# Interface replacements in a minibinder against a BON domain-containing protein

The target was a BON domain-containing protein from Planctomycetota, possibly just one domain of it.

Target sequence: MQQSSTSQPDASFAVQADSHRNTSDRESSQETAVIKRIRFAFSTNPKVRAFSAGLQVSLEGSRIVLQGQAPSEADRQSLTALIRQAGVLGQICNHVLVG

Starting minibinder: SEEEFEKFVEELEKMMEKLFEKIKNNPKKKEYGKKIYKAFLKLKELGSEEGIGDAATYLYLIAEAEDEEVDELYEEAIKTLKKRIEKEKRKKAQ

Backbone model:
């Protein structure tokens, strides 16, 4: 079958294996730190902590993506303000639904 | 309610205890953390749920900051917390 010295300069094989299987598992520690910071800020705010455990917080490049549900539009809007208060400067895509 | 507030305070103090453990060997972060904790205690005395939460978050940010960022971060934190303390004092004086 395939032997070890095949196509080593040809990065397409190695790149495919690294890029599509391990990308989600190899999130940078910096991306994880940003999400942890956001989660901490949510857990310390009295209006948000009640529903924030059910939210999804993720990064798409430098963009912060929020998904899930909030009890009201005011609660939904609070999420963006809290992220900014936590010193996070990336674009925020607030896809949280009200209801 | 007063019981829910006290429970929230306990939760925040447990979180902050872990943060102080993380910074125990960093003298600058310890000093800044102590001042943020004093603001936390004043906000707790004033009954400010948002204020004590904000103080805990600022301690988190201090703990995670790079050494080059921590001074500016601390100045913003204490400025914001002092503004909230004055706002809460005004509400109590009514």
């Amino acid at each position: 079958m395939q032997q070890s010295s095949t196509s080593q300069p040809d990065a397409s094989f190695a790149v495919q294996a690294d890029s599509h299987r391990n990308t989600s598992d190899r999130e940078s520690s910096q991306e994880t730190a940003v999400i942890k910071r956001i989660r901490f800020a949510f857990s310390t705010n009295p209006k948000v902590r009640a529903f924030s455990a059910g939210l999804q917080v993720s990064l798409e490049g430098s963009r912060i993506v929020l998904q899930g549900q909030a009890p009201s539009e005011a609660d939904r809007q609070s999420l963006t303000a809290l992220i900014r208060q936590a010193g996070v400067l990336g674009q925020i895509c607030n896809h949280v639904l009200v209801g | 309610s007063e019981e829910e507030f006290e429970k929230f305070v306990e939760e925040l103090e447990k979180m902050m205890e872990k943060l102080f453990e993380k910074i125990k060997n960093n003298p600058k972060k310890k000093e800044y953390g102590k001042k943020i904790y004093k603001a936390f205690l004043k906000l707790k005395e004033l009954g400010s749920e948002e204020g004590i939460g904000d103080a805990a978050t600022y301690l988190y940010l201090i703990a995670e900051a790079e050494d080059e960022e921590v001074d500016e971060l601390y100045e913003e934190a204490i400025k914001t917390l002092k503004k909230r303390i004055e706002k809460e004092k005004r509400k109590k004086a009514q």

All structures and binding effects described here were predicted by computation, and none was measured.

## L19F/T57N

Binder Leu19, in helix 1, lay against target Phe40, while Thr57, in helix 3, touched target Ala41 and hydrogen-bonded to target Thr44. The predicted effect of replacing both was negative. Both new side chains met target Phe40, but the binder shifted, and its residues 8, 12 and 57 all lost target Thr44, which probably explained the cost.

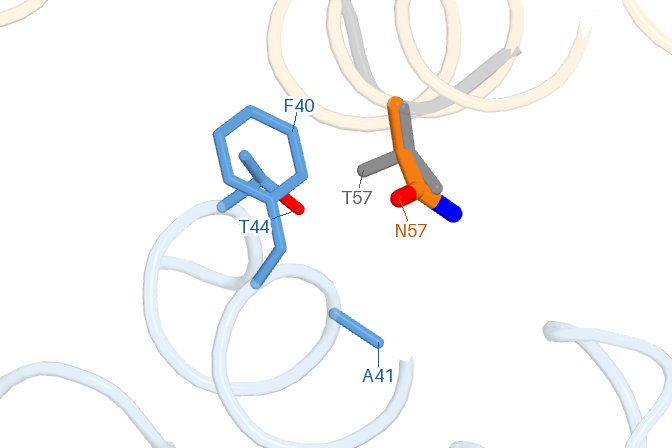
T57N beside target Phe40, Ala41 and Thr44, with the old side chain gray, the new one orange and target residues blue. Here and below, any dashes link polar atoms that lie close in one sampled model; some don't hold up in repeat predictions, and the text doesn't count them.

## F8L/Y60V

This mutant removed two binder rings: Phe8 in helix 1, which covered target Thr44, Pro46 and Arg49, and Tyr60 in helix 3, which rested on target Arg37 and Phe40. Predicted binding was far weaker. No reliable complex emerged, perhaps because valine could not span the surface that tyrosine had covered.

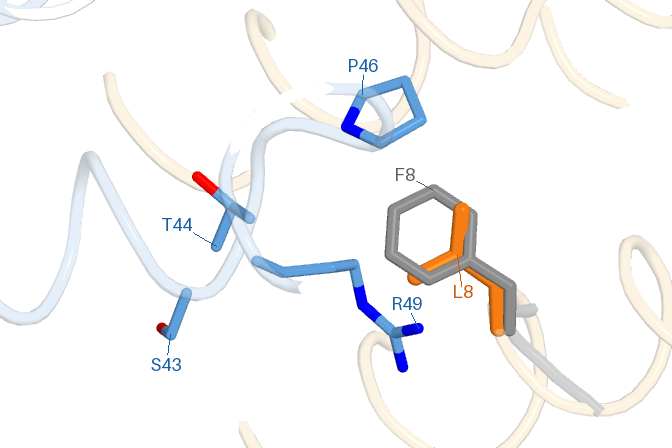
F8L superposed on the earlier pose, near target Thr44, Pro46 and Arg49.

## F8L/L12N

Binder Phe8 and Leu12, a helical turn apart, shared target Thr44. Replacing them together brought a large predicted loss. The binder could not be placed with confidence, and a polar amide may have been a poor substitute for the hydrophobic leucine at 12.

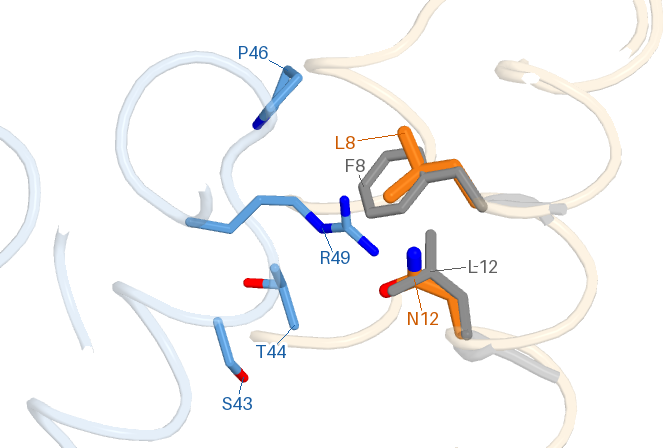
F8L/L12N overlaid on the earlier pose, by target Thr44, Pro46 and Arg49.

## Y60T/L61F

In helix 3, Tyr60 contacted target Arg37 and Phe40, and its neighbor Leu61 contacted target Arg37 and Ala86. Predicted affinity decreased sharply, leaving no trustworthy binding mode. Shrinking one side chain while enlarging the next plausibly spoiled the fit around the target's arginine.

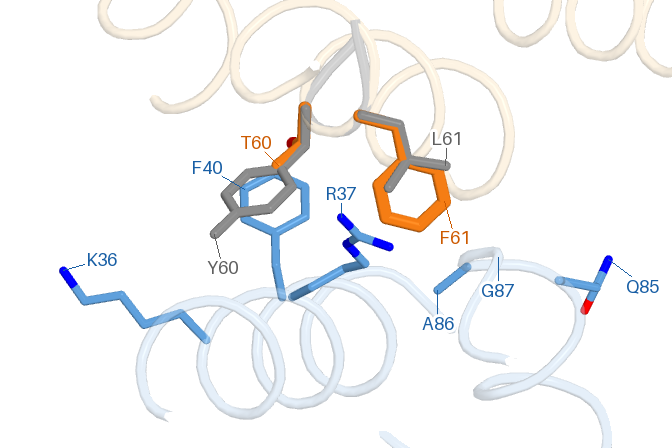
Y60T/L61F on the earlier pose, with target Arg37, Phe40 and Ala86.

## D54H/Y58R

Also in helix 3, Asp54 only grazed target Gln85, and Tyr58 had no lasting partner on the target. The pair of replacements was predicted to boost binding, and this mutant became the best design so far. His54 settled against target Gln85, which Arg58 just reached. Binder Thr57 gained target Ala86, while binder Glu50 left target Pro46. Better coverage of this end of the target helix likely helped, though neither replacement was tested alone.

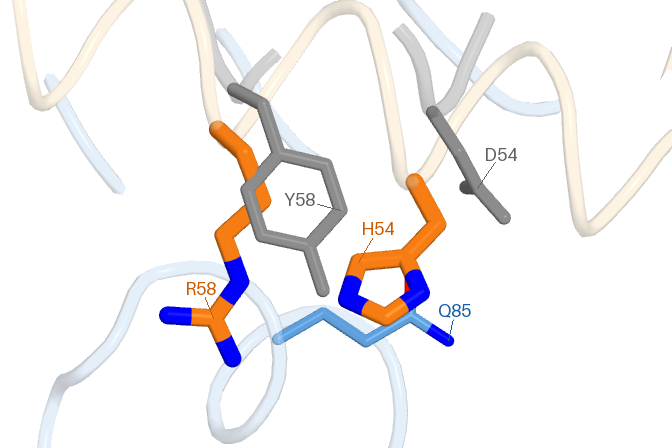
D54H/Y58R next to target Gln85.

## L61D

Binder Leu61, lying against target Arg37 and Ala86, became aspartate. The predicted effect was strongly negative. Asp61 formed a salt bridge with target Arg37, but the binder moved. Although its Glu50 regained target Pro46, its His54 and Thr57 lost target Gln85 and Ala86. A charge pair apparently could not make up for leucine's nonpolar packing.

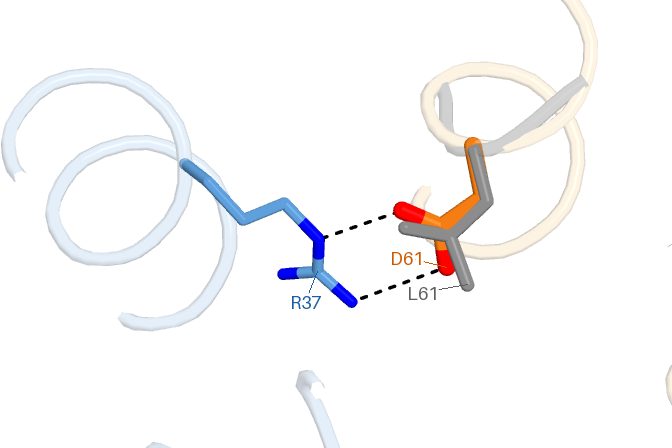
L61D and target Arg37, with the old binder superposed on the new pose.

## E50I

Glu50, early in binder helix 3, was in marginal contact with target Asn45. Isoleucine left predicted binding essentially unchanged and was not kept. It brushed target Gln85, and binder Glu49 came away from target Pro46, suggesting that these peripheral contacts mattered little.

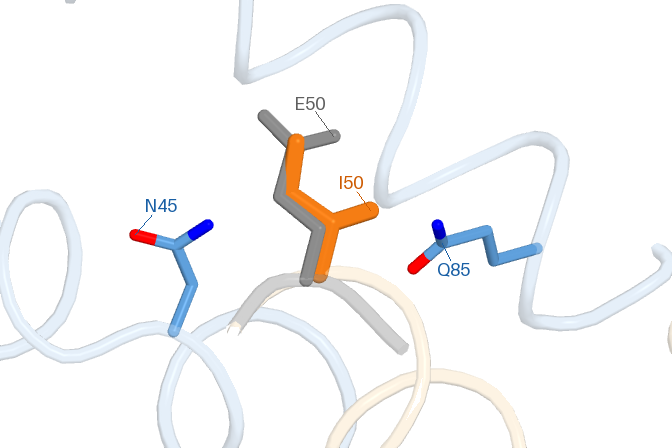
E50I with target Asn45 and Gln85.

## E11D/L12Y

In helix 1, Glu11 made a salt bridge with target Arg49, and Leu12 sat on target Thr44. This mutant was predicted to diminish binding greatly, and its docking was uncertain. The shorter acid may have fallen short of its partner, or the tyrosine may have been too bulky.

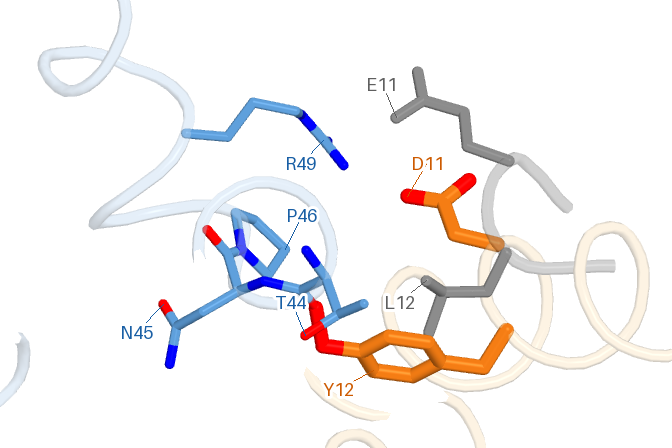
E11D/L12Y near target Thr44, Pro46 and Arg49.

## H54Y/R84Q

Binder His54 lay against target Gln85, which binder Arg84, in helix 4, touched lightly. With both replaced, predicted affinity decreased. Tyr54 kept the contact, but Gln84 made no steady one, and binder Thr57 lost target Ala86. Either the larger ring or the missing arginine could have loosened this edge.

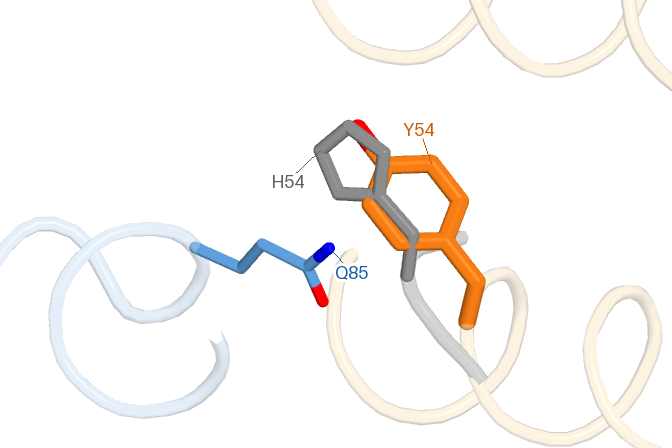
H54Y against target Gln85.

## E49K/R58Y

This mutant reversed the charge of binder Glu49, which touched target Pro46, and returned binder Arg58, just within reach of target Gln85, to tyrosine. A large predicted loss followed. With no dependable pose, and only modest contacts to begin with, the cause remained unclear.

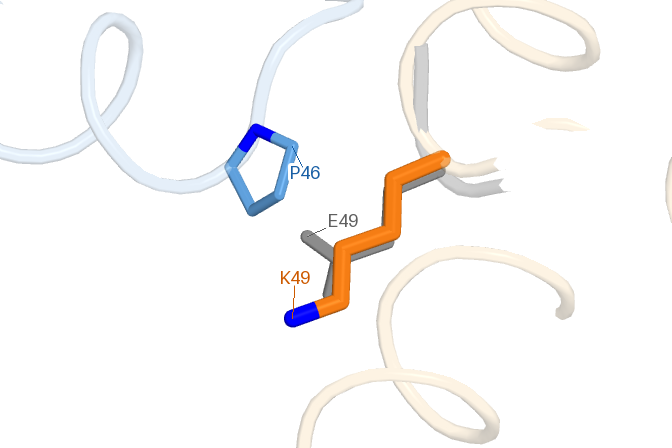
E49K laid over the earlier pose at target Pro46.

## E11A/L19I

Binder Glu11 was paired with target Arg49, while binder Leu19 by now only skimmed target Phe40. The predicted effect was neutral, and neither replacement was retained. Ile19 packed against target Phe40, and binder Arg84 hydrogen-bonded to target Gln85. Target Arg49 lost binder Phe8 and scarcely met Ala11, so the salt bridge seemed dispensable, or at least replaceable by other contacts.

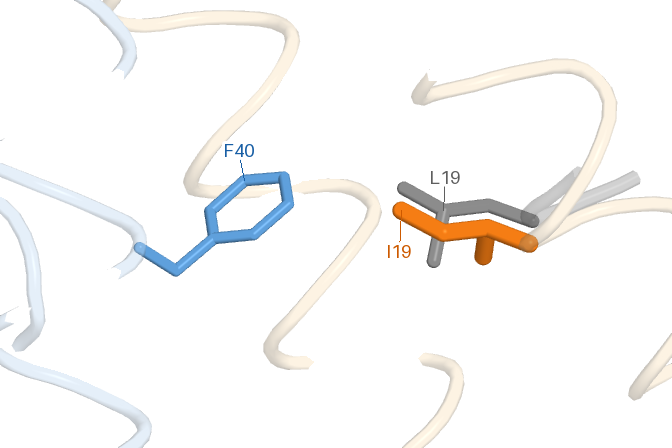
L19I beside target Phe40.

## G53N/L61W

Two helix 3 positions grew: Gly53, which just met target Thr44, and Leu61, which lay on target Arg37 and Ala86. Predicted binding became much weaker, without a convincing complex. Added bulk at either site might have held the helix off the target.

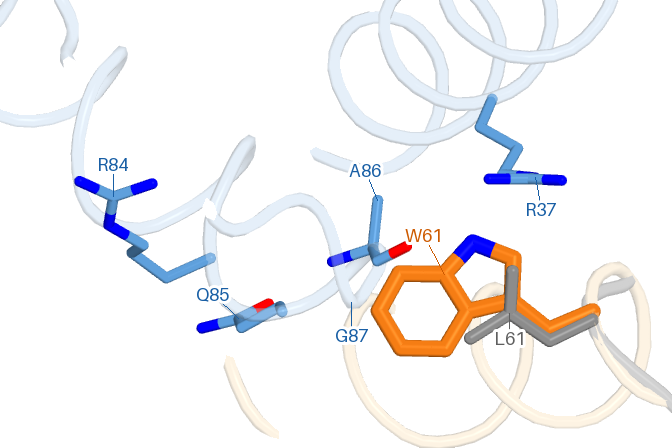
L61W on the earlier pose, among target Arg37, Gln85 and Ala86.

## L19E/A39H

Binder Leu19 was at the fringe of target Phe40, and Ala39, in binder helix 2, had no steady target contact. The result was a predicted gain, making this mutant the best design so far. The contacts did not explain it, since Glu19 remained at the fringe and His39 found no target partner.

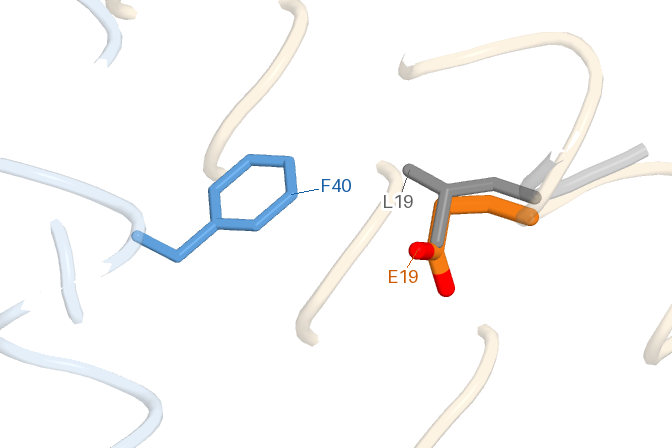
L19E near target Phe40.

## F8V/E11W

Binder Phe8 now covered target Thr44 and Pro46, and binder Glu11 still paired with target Arg49. Predicted affinity stayed about level, so the mutant was set aside. Val8 kept only target Pro46, while Trp11 spread over target Ser43, Thr44 and Arg49. The indole may have offset the losses, which included binder Thr57's hydrogen bond to target Thr44 and binder Glu64's contact with target Arg37.

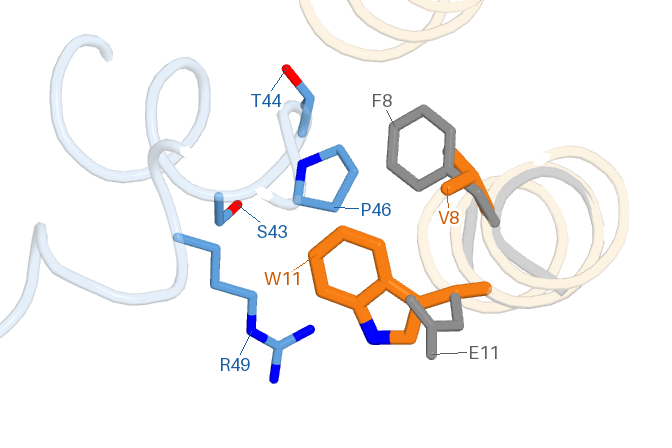
F8V/E11W by target Ser43, Thr44, Pro46 and Arg49, with the old binder overlaid on the new pose.

## F8L

Here the only replacement was at binder Phe8, over target Thr44 and Pro46. Predicted binding was stronger, and Leu8 joined the best design so far. It touched just target Pro46. Binder Glu50 gained a hydrogen bond to target Gln85, while binder Thr57 lost its bond to target Thr44 and binder Glu64 left target Arg37. The smaller hydrophobe perhaps let the binder seat better. In hindsight, Y60V and L12N were the likelier culprits in the earlier F8L mutants, although the background had changed.

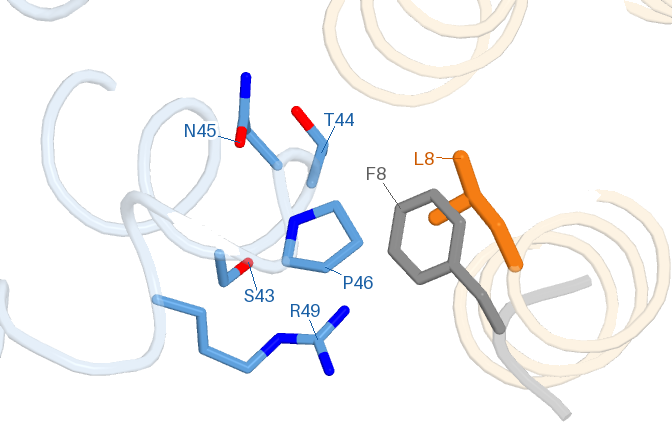
F8L alongside target Thr44, Pro46 and Arg49.

## L8F/E69V

Binder Leu8, on target Pro46, reverted to phenylalanine, and valine replaced helix 4's Glu69, which formed a salt bridge with target Arg37. Together they were predicted to diminish binding. Phe8 reached target Thr44, Asn45 and Pro46, and binder Glu64 regained target Arg37, but Val69 had no stable partner. Binder Glu50 and Thr57 also lost target Gln85 and Ala41, respectively. The reversion probably undid the preceding gain, and the broken salt bridge may have added to the cost.

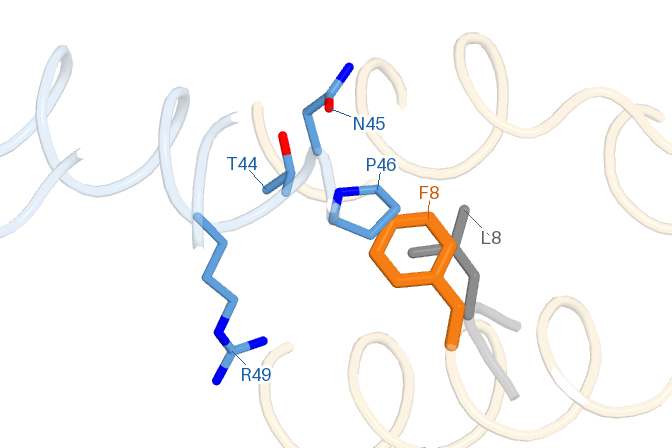
L8F with target Thr44, Asn45, Pro46 and Arg49.

## L12I/G53R

Binder Leu12 rested on target Thr44, and binder Gly53 lightly touched target Thr44 and Gln85. Predicted affinity fell steeply, and the binding mode became uncertain. As in the other Gly53 mutant, there may have been no room for a side chain, though the branching of Ile12 could also have interfered.

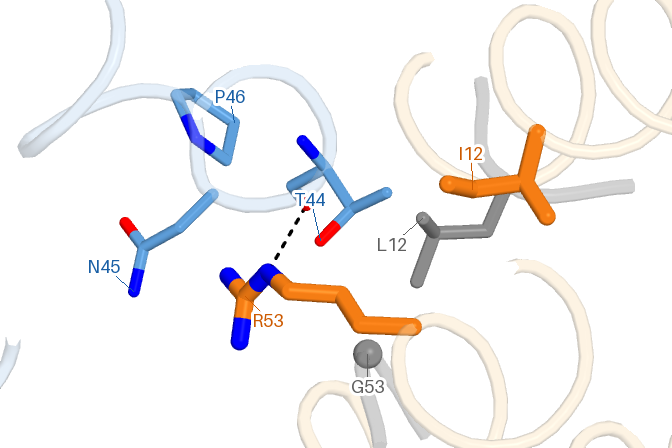
L12I/G53R near target Thr44, Asn45 and Pro46.

## E50W/Y60I

Binder Glu50 hydrogen-bonded to target Gln85, while binder Tyr60 lay across target Arg37 and Phe40. The predicted loss was large, with no credible placement of the binder. Position 50 had tolerated isoleucine earlier, so suspicion fell on the missing tyrosine, without clearing the bulky tryptophan.

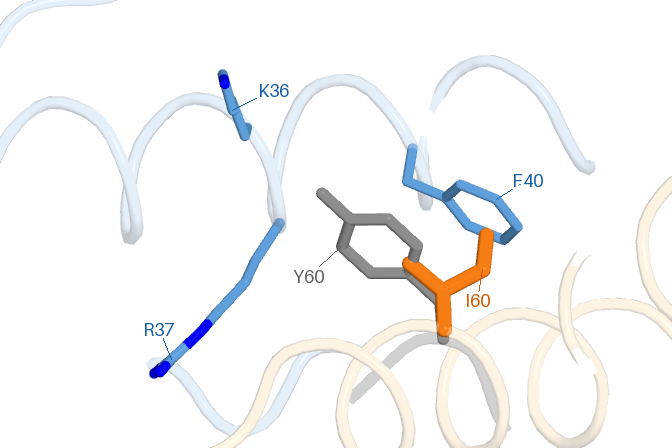
Y60I superposed on the earlier pose, by target Lys36, Arg37 and Phe40.

## Y60H/L61Y

Binder Tyr60 and Leu61 shared target Arg37 and touched target Phe40 and Ala86, respectively. Their replacement had a strongly negative predicted effect. No reliable pose was found, but histidine may have been too small and polar at 60, or tyrosine too large at 61.

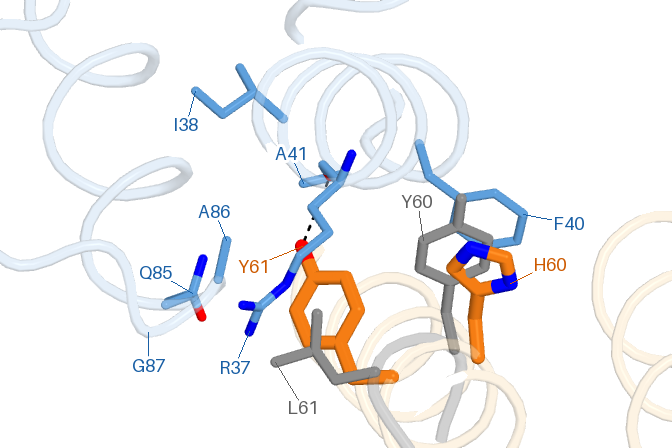
Y60H/L61Y among target Arg37, Phe40, Ala41 and Ala86.

## The design carrying F8L/L19E/A39H/D54H/Y58R

The best design overall was the mutant made by the lone F8L replacement: SEEEFEKLVEELEKMMEKEFEKIKNNPKKKEYGKKIYKHFLKLKELGSEEGIGHAATRLYLIAEAEDEEVDELYEEAIKTLKKRIEKEKRKKAQ

Its predicted binding was far stronger than that of the starting minibinder, and its interface was modelled with confidence.

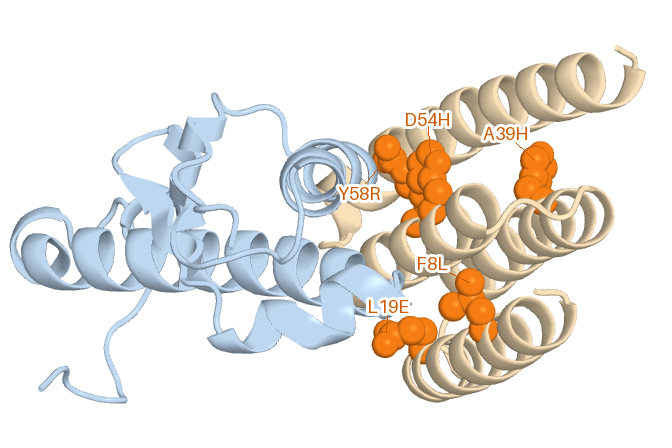
The final complex, with the target pale blue, the binder pale orange and the side chains changed from the start as orange spheres.

## What the predictions favored

The predictions favored a binder that laid helices 1 and 3 across the target. In helix 3, that meant a large aromatic at 60 on target Arg37 and Phe40, leucine at 61 on target Arg37 and Ala86, a compact threonine at 57 on target Ala41 and Ala86, and glycine at 53. In helix 1, it meant leucine at 12 on target Thr44 and leucine rather than phenylalanine at 8 on target Pro46. Binder Met15, never varied, covered target Phe40 and Ser43.

Polar side chains suited target Gln85, where binder His54 packed, Glu50 hydrogen-bonded and Arg58 bonded to the backbone. Binder Glu69 and Glu11 paired with target Arg37 and Arg49, although the acids at 11 and 50 appeared replaceable.

The predictions argued against trading Leu61's packing for a salt bridge. Every mutant that altered binder Leu12, Gly53 or Tyr60, or put an aromatic at 61, also showed a large predicted loss. Those replacements looked best avoided, with the caution that each came paired with a second change.